Nanobody substitutions against a Bacteroidota tautomerase

The binder, a nanobody, covers a largely helical patch on a tautomerase from Bacteroidota, where leucines and alanines lie among polar and charged side chains. All structures and binding verdicts here are computed, and none has been tested by experiment.

Target sequence: MPYIQLEVRNHYPIETKKALAKAIGKAYAEIMEADIRRITVTIRELGDGSIWRCSEDEPWPAAIMMCDIRSGRPESMREELSKALVLLCNTHLELAVNELNIEFTQHSGDEMYHQWLGRLSDDWKPGGN

Starting binder sequence: QVQLVESGGGLVQAGGSLKVSCAASGRTDRFVIEAWFRQAPGKEREFVSGIIMKIVPVYADSVKGRFTISRDNTKNTVSLQMDSLKPEDTAVYYCAAVELPMGSTTSAEAYQYWGQGTQVTVSS

Computed backbone of the complex, before any changes:
Amino acid sequence: MPYIQLEVRNHYPIETKKALAKAIGKAYAEIMEADIRRITVTIRELGDGSIWRCSEDEPWPAAIMMCDIRSGRPESMREELSKALVLLCNTHLELAVNELNIEFTQHSGDEMYHQWLGRLSDDWKPGGN
Amino acid sequence: QVQLVESGGGLVQAGGSLKVSCAASGRTDRFVIEAWFRQAPGKEREFVSGIIMKIVPVYADSVKGRFTISRDNTKNTVSLQMDSLKPEDTAVYYCAAVELPMGSTTSAEAYQYWGQGTQVTVSS
Repeated sequence: MPYIQLEVRNHYPIETKKALAKAIGKAYAEIMEADIRRITVTIRELGDGSIWRCSEDEPWPAAIMMCDIRSGRPESMREELSKALVLLCNTHLELAVNELNIEFTQHSGDEMYHQWLGRLSDDWKPGGN
Repeated sequence: QVQLVESGGGLVQAGGSLKVSCAASGRTDRFVIEAWFRQAPGKEREFVSGIIMKIVPVYADSVKGRFTISRDNTKNTVSLQMDSLKPEDTAVYYCAAVELPMGSTTSAEAYQYWGQGTQVTVSS
């Protein structure tokens, strides 16, 4: 099951977070060729002082997104998704384009229980779920 | 040369519907956002709706539930279906696009390409 974890400093209205989650789900499903019903998004509002980007001088506040996905998608799909996610966070949360870092963690399909199949999954393949 | 051409503006009564369209020509494959802005007399251009990465629609709060943006990828056309129109929707509607946005994507300053605008007038 694709899992997208967004960690941000600020707090947002519920309707803003719901709209962002909907937008992320649509972008992921289209770009990554996935069933939107299997996508889970978390938005972790950490608060002032709880997330920092380090520097040679003072650290400064930033945001990070972790995308935990099955292995098998080519680099081009992950790159296109990343571009969409940056723009969605800018549009919905007013995060500057350079404020958000995006990380992918990929695992084999057998590290995921697939509830619809009732078994551990296979790796992702074109046309698969 | 990129060109954006709006069409479909006109006069409509309050509660009515109207569809505006934006045909894009030239090198359009690099657009990351295609958007509609509007400008009422004496006001600044304000964001109405956009499509991010040719996939995801977004809407300003003032039009959510009444306006629907869509894209025809074959014709490179972005359309805005406007339902339940109000007099406060009266404005010149502009199509805009950007390849590399600088700053806020809901700000007109982020957009590189602009159409000439189409007038939408909603009468009481």

Residues are numbered sequentially along each chain, not by an antibody scheme. Substitutions are always in the binder, whose binding loops are CDR1, CDR2 and CDR3. Each variant is built on and compared with the template, meaning the best design so far.

Variant 1. Is predicted binding preserved in the Val56Ile/Val58Leu variant? Result: No, it is greatly reduced. In CDR2, Val56 packs against the target's Ala23, Ala27 and Leu88, whereas Ile56 trades Ala23 for Lys26. Leu58 keeps the target's Thr91 but loses His92, and the binder's Ile52 also loses Thr91. The larger side chains may crowd the helices, though neither is tested alone.

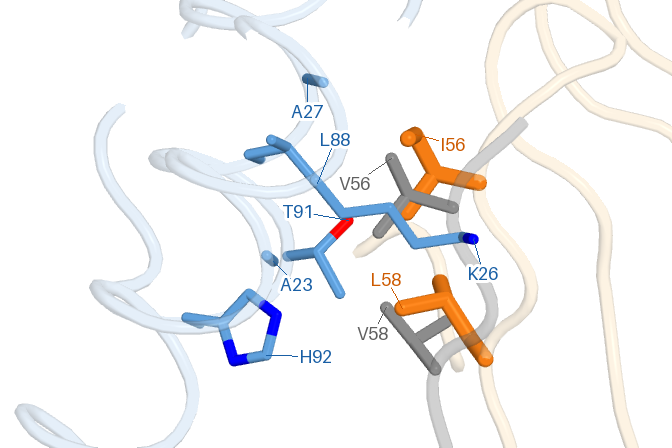
Val56Ile/Val58Leu near target Ala23, Lys26, Ala27, Leu88, Thr91 and His92, with old side chains gray, new ones orange and target residues blue. These views use one predicted model apiece and draw its polar contacts as dashes; the text counts only contacts that most of the models share.

Variant 2. Is the Ile55Val variant predicted to be better, worse or tied? Result: Roughly tied. The shorter CDR2 side chain still meets the target's Glu30 and Ile31 but no longer reaches Lys26, and the binder's Ile52 loses Thr91. Both lost contacts appear dispensable. The template stays.

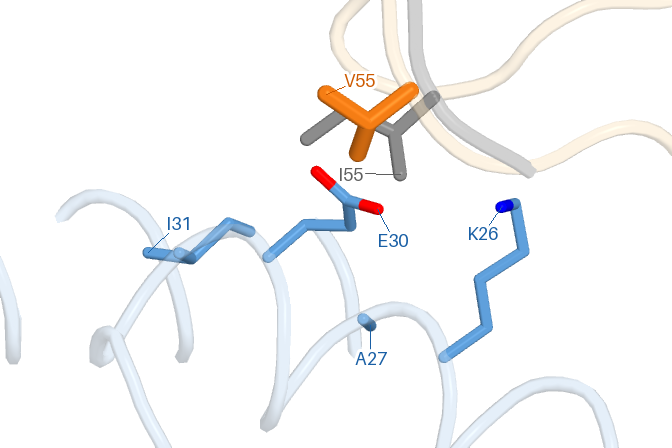
Ile55Val near target Lys26, Ala27, Glu30 and Ile31.

Variant 3. What happens to predicted affinity when Gly103His/Ser104Ala is introduced? Result: It falls steeply. Both original CDR3 residues only graze the target's Asn90, yet the variant has no reliable bound pose. The loop may need glycine's flexibility or serine's hydroxyl to hold its shape.

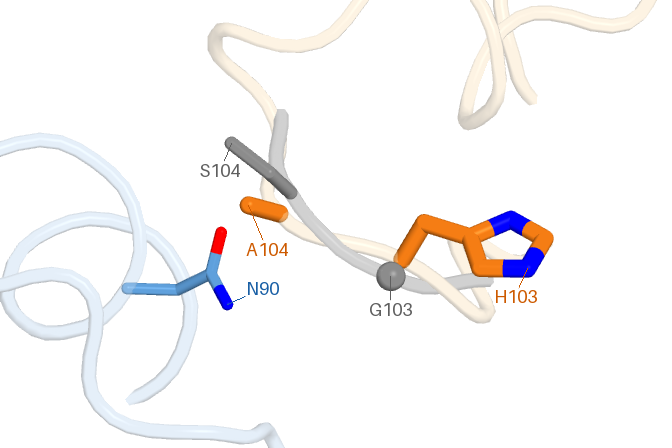
Gly103His/Ser104Ala near target Asn90.

Variant 4. Does predicted binding survive Ile33Gln/Ile55His? Result: No, it is much weaker, with no trustworthy pose. In the template, Ile33 of CDR1 rests on the target's Leu87, and Ile55 on Lys26, Glu30 and Ile31. More polar side chains probably suit this packing poorly, but either could be responsible.

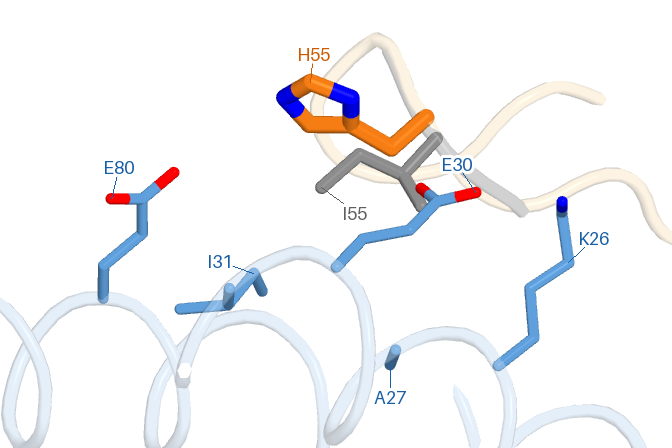
Ile55His near target Lys26, Ala27, Glu30, Ile31 and Glu80.

Variant 5. Does the prediction rate Val32Ile as better, worse or a tie? Result: Worse. This CDR1 position touches the target's Leu87 before and after. The binder's Met53 loses Leu87 and gains Glu80, while Ile52 loses Thr91. The extra carbon may nudge CDR2, although these shifts alone do not explain the decline.

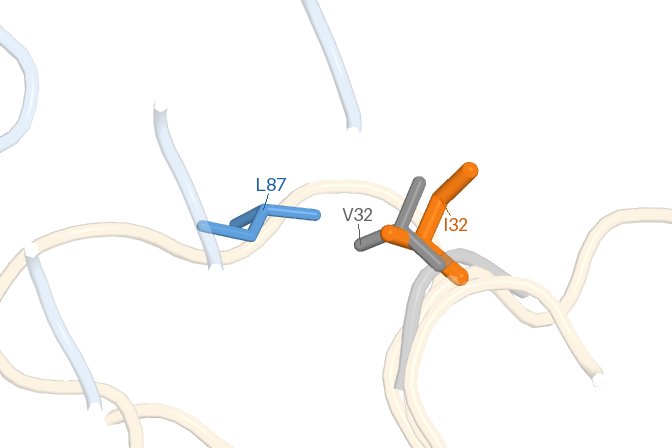
Val32Ile near target Leu87.

Variant 6. How does predicted affinity respond to Ile55Val/Thr105Val? Result: It falls. Thr105 in CDR3 hydrogen-bonds to the target's Asn90 and Thr91; valine packs against both but, lacking a hydroxyl, keeps only the backbone bond to Asn90. Val55 retains just Glu30, and elsewhere Met53 gains Glu80, Ile52 loses Thr91 and Val58 loses His92. Since Ile55Val alone ties, the missing hydroxyl is the likelier cause.

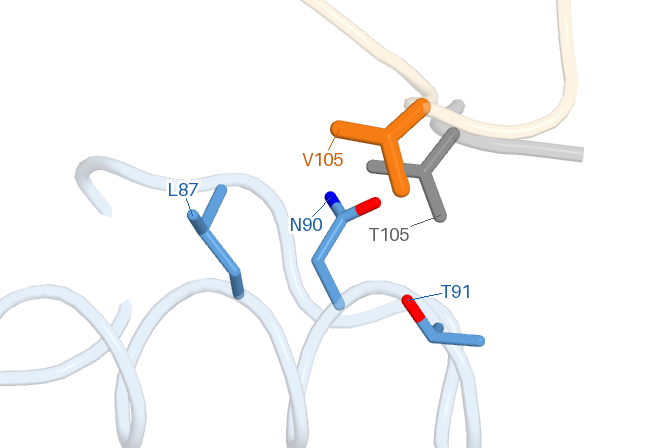
Thr105Val near target Leu87, Asn90 and Thr91.

Variant 7. Is predicted binding preserved in the Phe31Leu/Met102Glu variant? Result: Preserved and improved. Neither position 31 in CDR1 nor position 102 in CDR3 touches the target consistently, before or after, so contacts do not explain the gain. An effect on loop shape or overall charge is possible. Both substitutions enter the template.

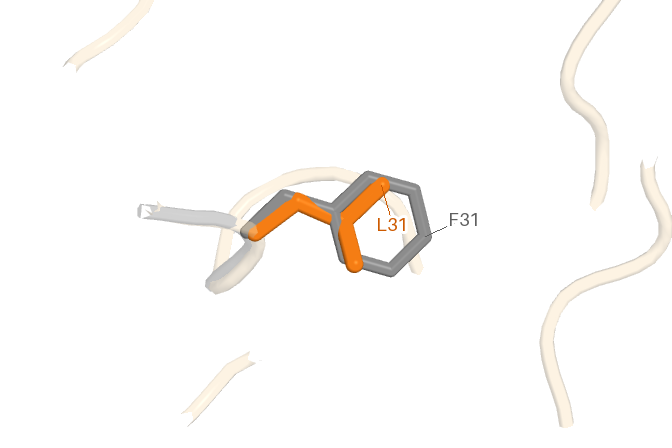
Phe31Leu, with no target residue close enough to be drawn.

Variant 8. Is Val58Asp/Pro101Ala expected to be better, worse or tied? Result: Far worse, and the binder cannot be placed with confidence. Val58 lies against the target's Thr91 and His92, while Pro101 in CDR3 just brushes Leu87. Partly burying a charged aspartate could be costly, but the loss of proline may contribute too.

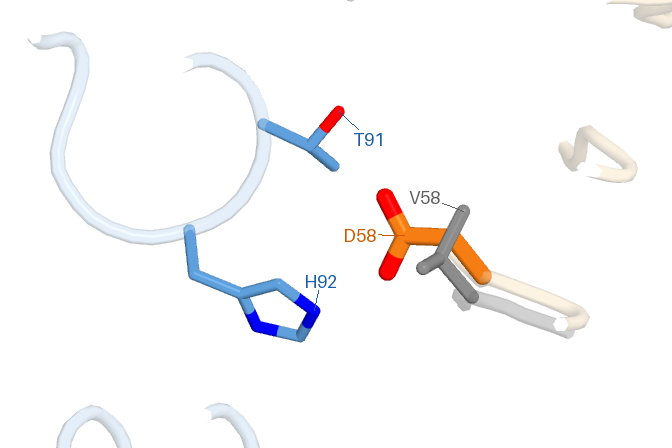
Val58Asp near target Thr91 and His92.

Variant 9. What happens to predicted affinity with Pro101Val? Result: It rises. Where proline makes only glancing contact with the target's Leu87, valine packs against it. A branched hydrophobic side chain plausibly covers this leucine more fully, adding CDR3 support to a residue that the other two loops also touch. Val101 joins the template.

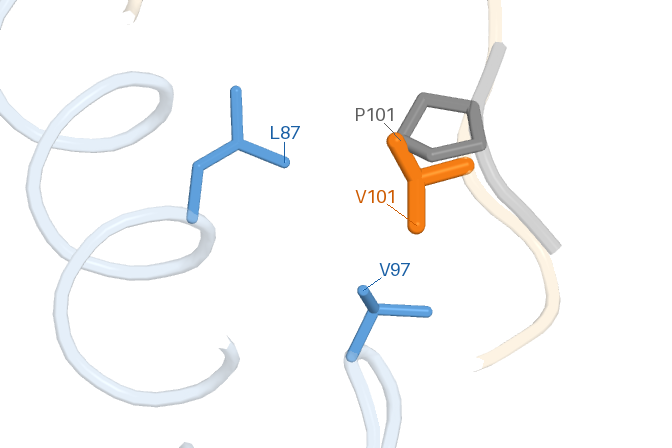
Pro101Val near target Leu87 and Val97.

Variant 10. Does predicted binding hold up under Ile52Val/Thr105Phe? Result: No, it drops sharply, leaving no dependable pose. Ile52 in CDR2 spans the target's Leu87, Leu88 and Thr91, and Thr105 bonds to Asn90 and Thr91. Valine may underfill the first site, while phenylalanine brings bulk and no hydroxyl to the second.

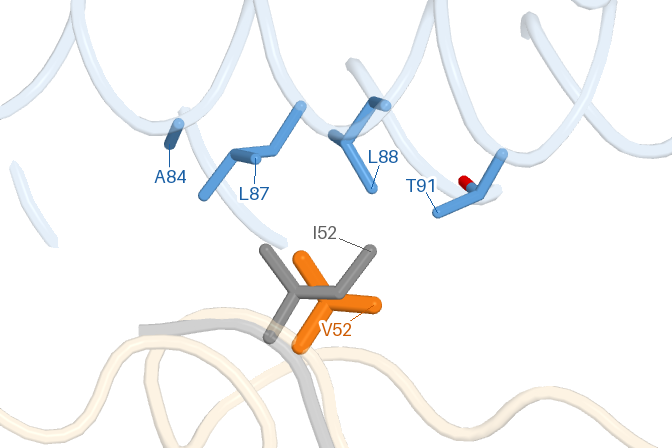
Ile52Val near target Ala84, Leu87, Leu88 and Thr91.

Variant 11. Better, worse or tie: what is predicted for Ile33Val/Ile55Glu? Result: Far worse, with no credible bound arrangement. Ile33 contacts the target's Leu87, and Ile55 contacts Glu30 and Ile31. Glutamate at 55 may be repelled by Glu30, and shortening residue 33 may loosen its hold on Leu87; the two effects cannot be separated.

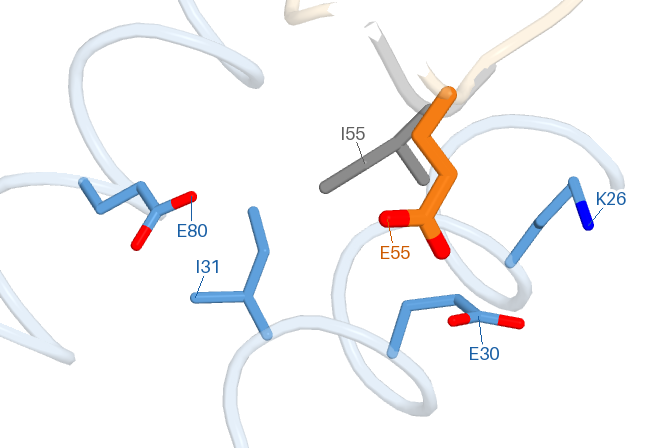
Ile55Glu, laid onto the template's pose, near target Lys26, Glu30, Ile31 and Glu80.

Variant 12. How does predicted affinity change with Val58Ile? Result: It holds about steady. Isoleucine keeps the target's Thr91 and loses His92, and the binder's Ile52 loses Thr91. The same losses occur in variant 1, so the large drop there more likely reflects Ile56 or leucine's different branching at 58. The template keeps valine.

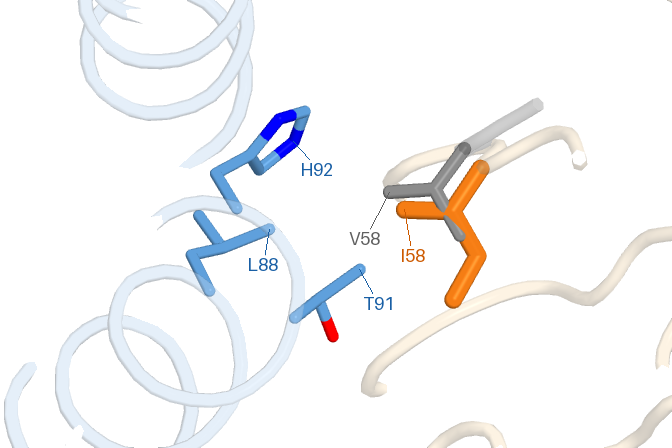
Val58Ile near target Leu88, Thr91 and His92.

Variant 13. Is predicted binding preserved in the Ile52Phe variant? Result: No, it is greatly reduced. Phenylalanine touches the same target residues as isoleucine: Leu87, Leu88 and Thr91. However, the binder's Val56 loses Ala23, and Val58 loses both Thr91 and His92. The ring seems too bulky, propping the rest of CDR2 away from the surface.

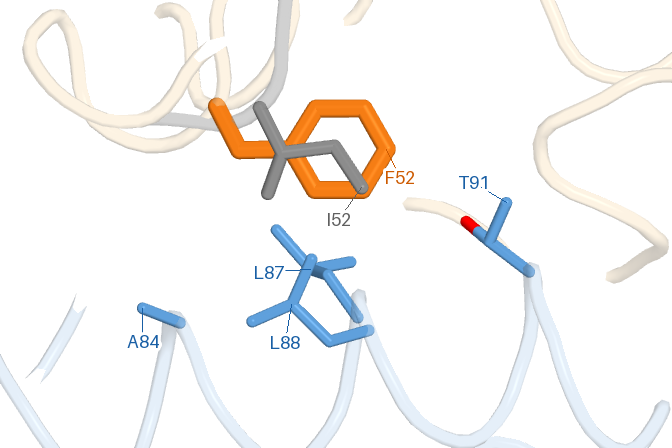
Ile52Phe near target Ala84, Leu87, Leu88 and Thr91.

Variant 14. Is Ile55Val/Ala110Ser predicted to be better, worse or tied? Result: Better. Val55 keeps the target's Glu30 and Ile31, while position 110 in CDR3 has no lasting target contact in either form. The binder's Ile52 loses Thr91 and Met53 loses Leu87, so contacts do not account for the gain. Ile55Val ties on an earlier template, which hints at a role for Ser110 without proving it. Both are carried forward.

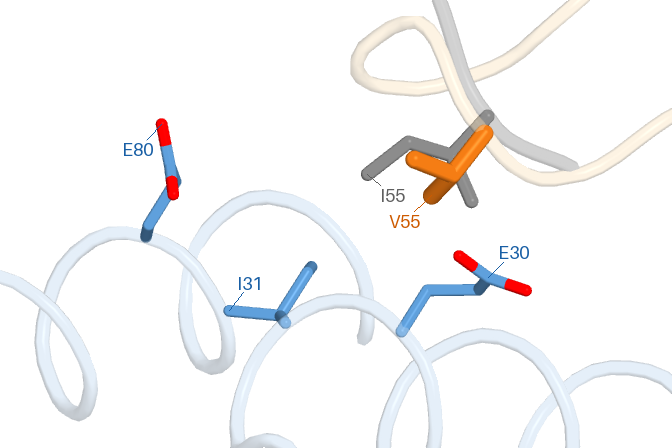
Ile55Val near target Glu30, Ile31 and Glu80.

Variant 15. What happens to predicted affinity when Val58Ile/Glu99Asp is introduced? Result: It stays about level. Position 58 meets the target's Thr91 either way, and neither acid at 99 in CDR3 makes a persistent target contact. The binder's Ile52 gains Ala84, to no evident benefit. These conservative substitutions appear tolerated, but the template is unchanged.

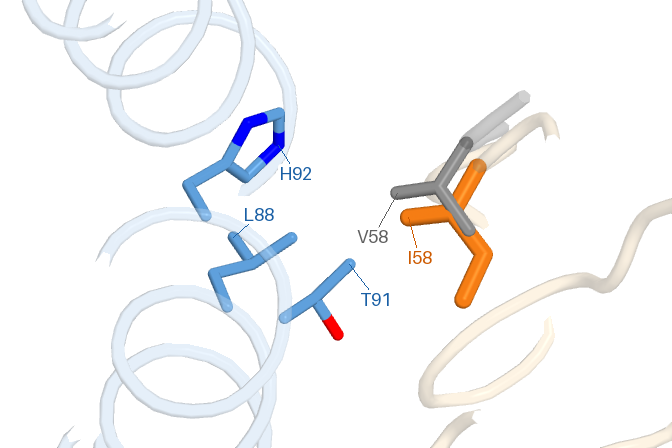
Val58Ile near target Leu88, Thr91 and His92.

Variant 16. Does predicted binding survive Val32Glu/Val56Pro? Result: No, it is far weaker, and the pose is unresolved. Val32 sits against the target's Leu87, and Val56 against Ala23, Ala27 and Leu88. Glutamate would bring charge to a hydrophobic contact, and proline could distort CDR2; either might suffice.

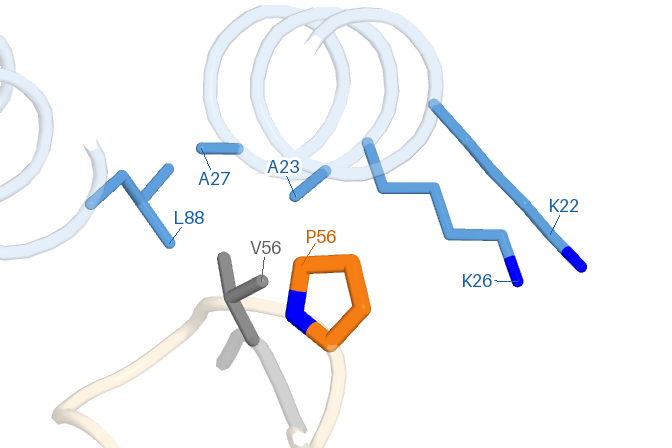
Val56Pro near target Lys22, Ala23, Lys26, Ala27 and Leu88.

Variant 17. Does the prediction rate Ile52Leu/Thr106Asn as better, worse or a tie? Result: Far worse, with no convincing pose. Ile52 packs against the target's Leu87 and Leu88, whereas Thr106 in CDR3 scarcely reaches Thr91. Leucine matches isoleucine in size but branches differently, so shape may matter at 52, although Asn106 could also disturb its loop.

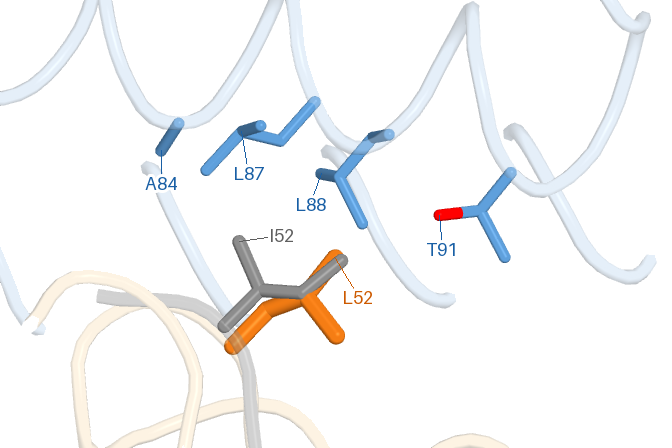
Ile52Leu near target Ala84, Leu87, Leu88 and Thr91.

Variant 18. How does predicted affinity respond to Ile33Pro/Thr105Ser? Result: It falls steeply, and no reliable pose emerges. Ile33 and Thr105 both touch the target's Leu87, and Thr105 also hydrogen-bonds to Asn90 and Thr91. Serine keeps the hydroxyl but gives up a methyl group, while proline may disrupt the CDR1 backbone. The pairing leaves serine's own effect unknown.

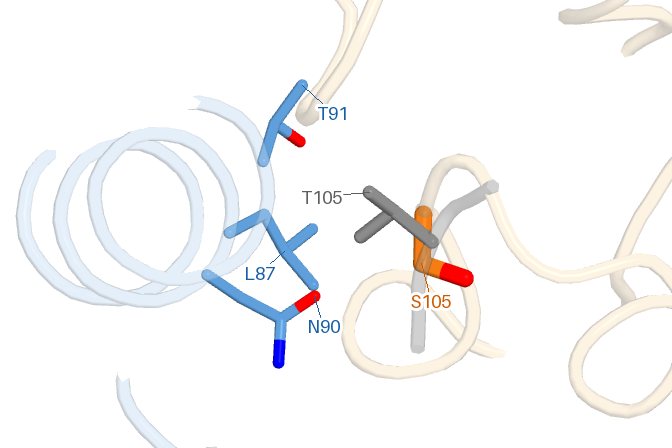
Thr105Ser, laid onto the template's pose, near target Leu87, Asn90 and Thr91.

The best design overall is variant 14, which carries Phe31Leu/Ile55Val/Pro101Val/Met102Glu/Ala110Ser. It is predicted to bind far better than the starting nanobody, and its interface is modelled with confidence.

Final binder sequence: QVQLVESGGGLVQAGGSLKVSCAASGRTDRLVIEAWFRQAPGKEREFVSGIIMKVVPVYADSVKGRFTISRDNTKNTVSLQMDSLKPEDTAVYYCAAVELVEGSTTSAESYQYWGQGTQVTVSS

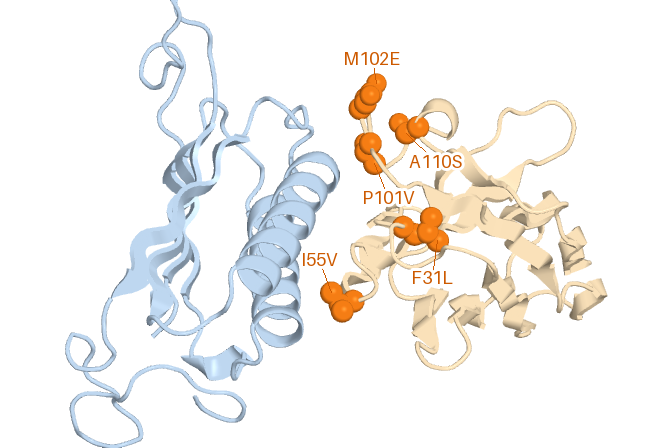
The whole final complex, with the target pale blue, the binder pale orange and side chains that differ from the start shown as orange spheres.

On this target, the predictions favor closely fitting aliphatic side chains around Leu87 and Leu88. The binder's Val32, Ile33, Ile52 and Val101 gather on Leu87, with Val101 the one gain traced to a single substitution. Ile52 also reaches Leu88, as does Val56, which covers the target's Ala23 and Ala27. Valine or isoleucine suits position 55, against Glu30 and Ile31, and position 58, against Thr91. The binder's Met53 lies on Glu80, Lys83 and Ala84, and Pro57 on Lys26, though neither is varied.

At the target's Asn90 and Thr91, the predictions favor hydrogen-bond partners: threonine at binder position 105, joined in the final design by the backbone of Gly103 bonding to Asn90. Leu31, Glu102 and Ser110 accompany gains without consistent target contact, and their individual roles remain uncertain.

The predictions disfavor extra bulk at 32 and 52 and, very likely, loss of the hydroxyl at 105. Charged or polar residues at the hydrophobic contacts, prolines at 33 or 56, and replacement of Gly103 and Ser104 are also best avoided, though that evidence comes only from paired substitutions.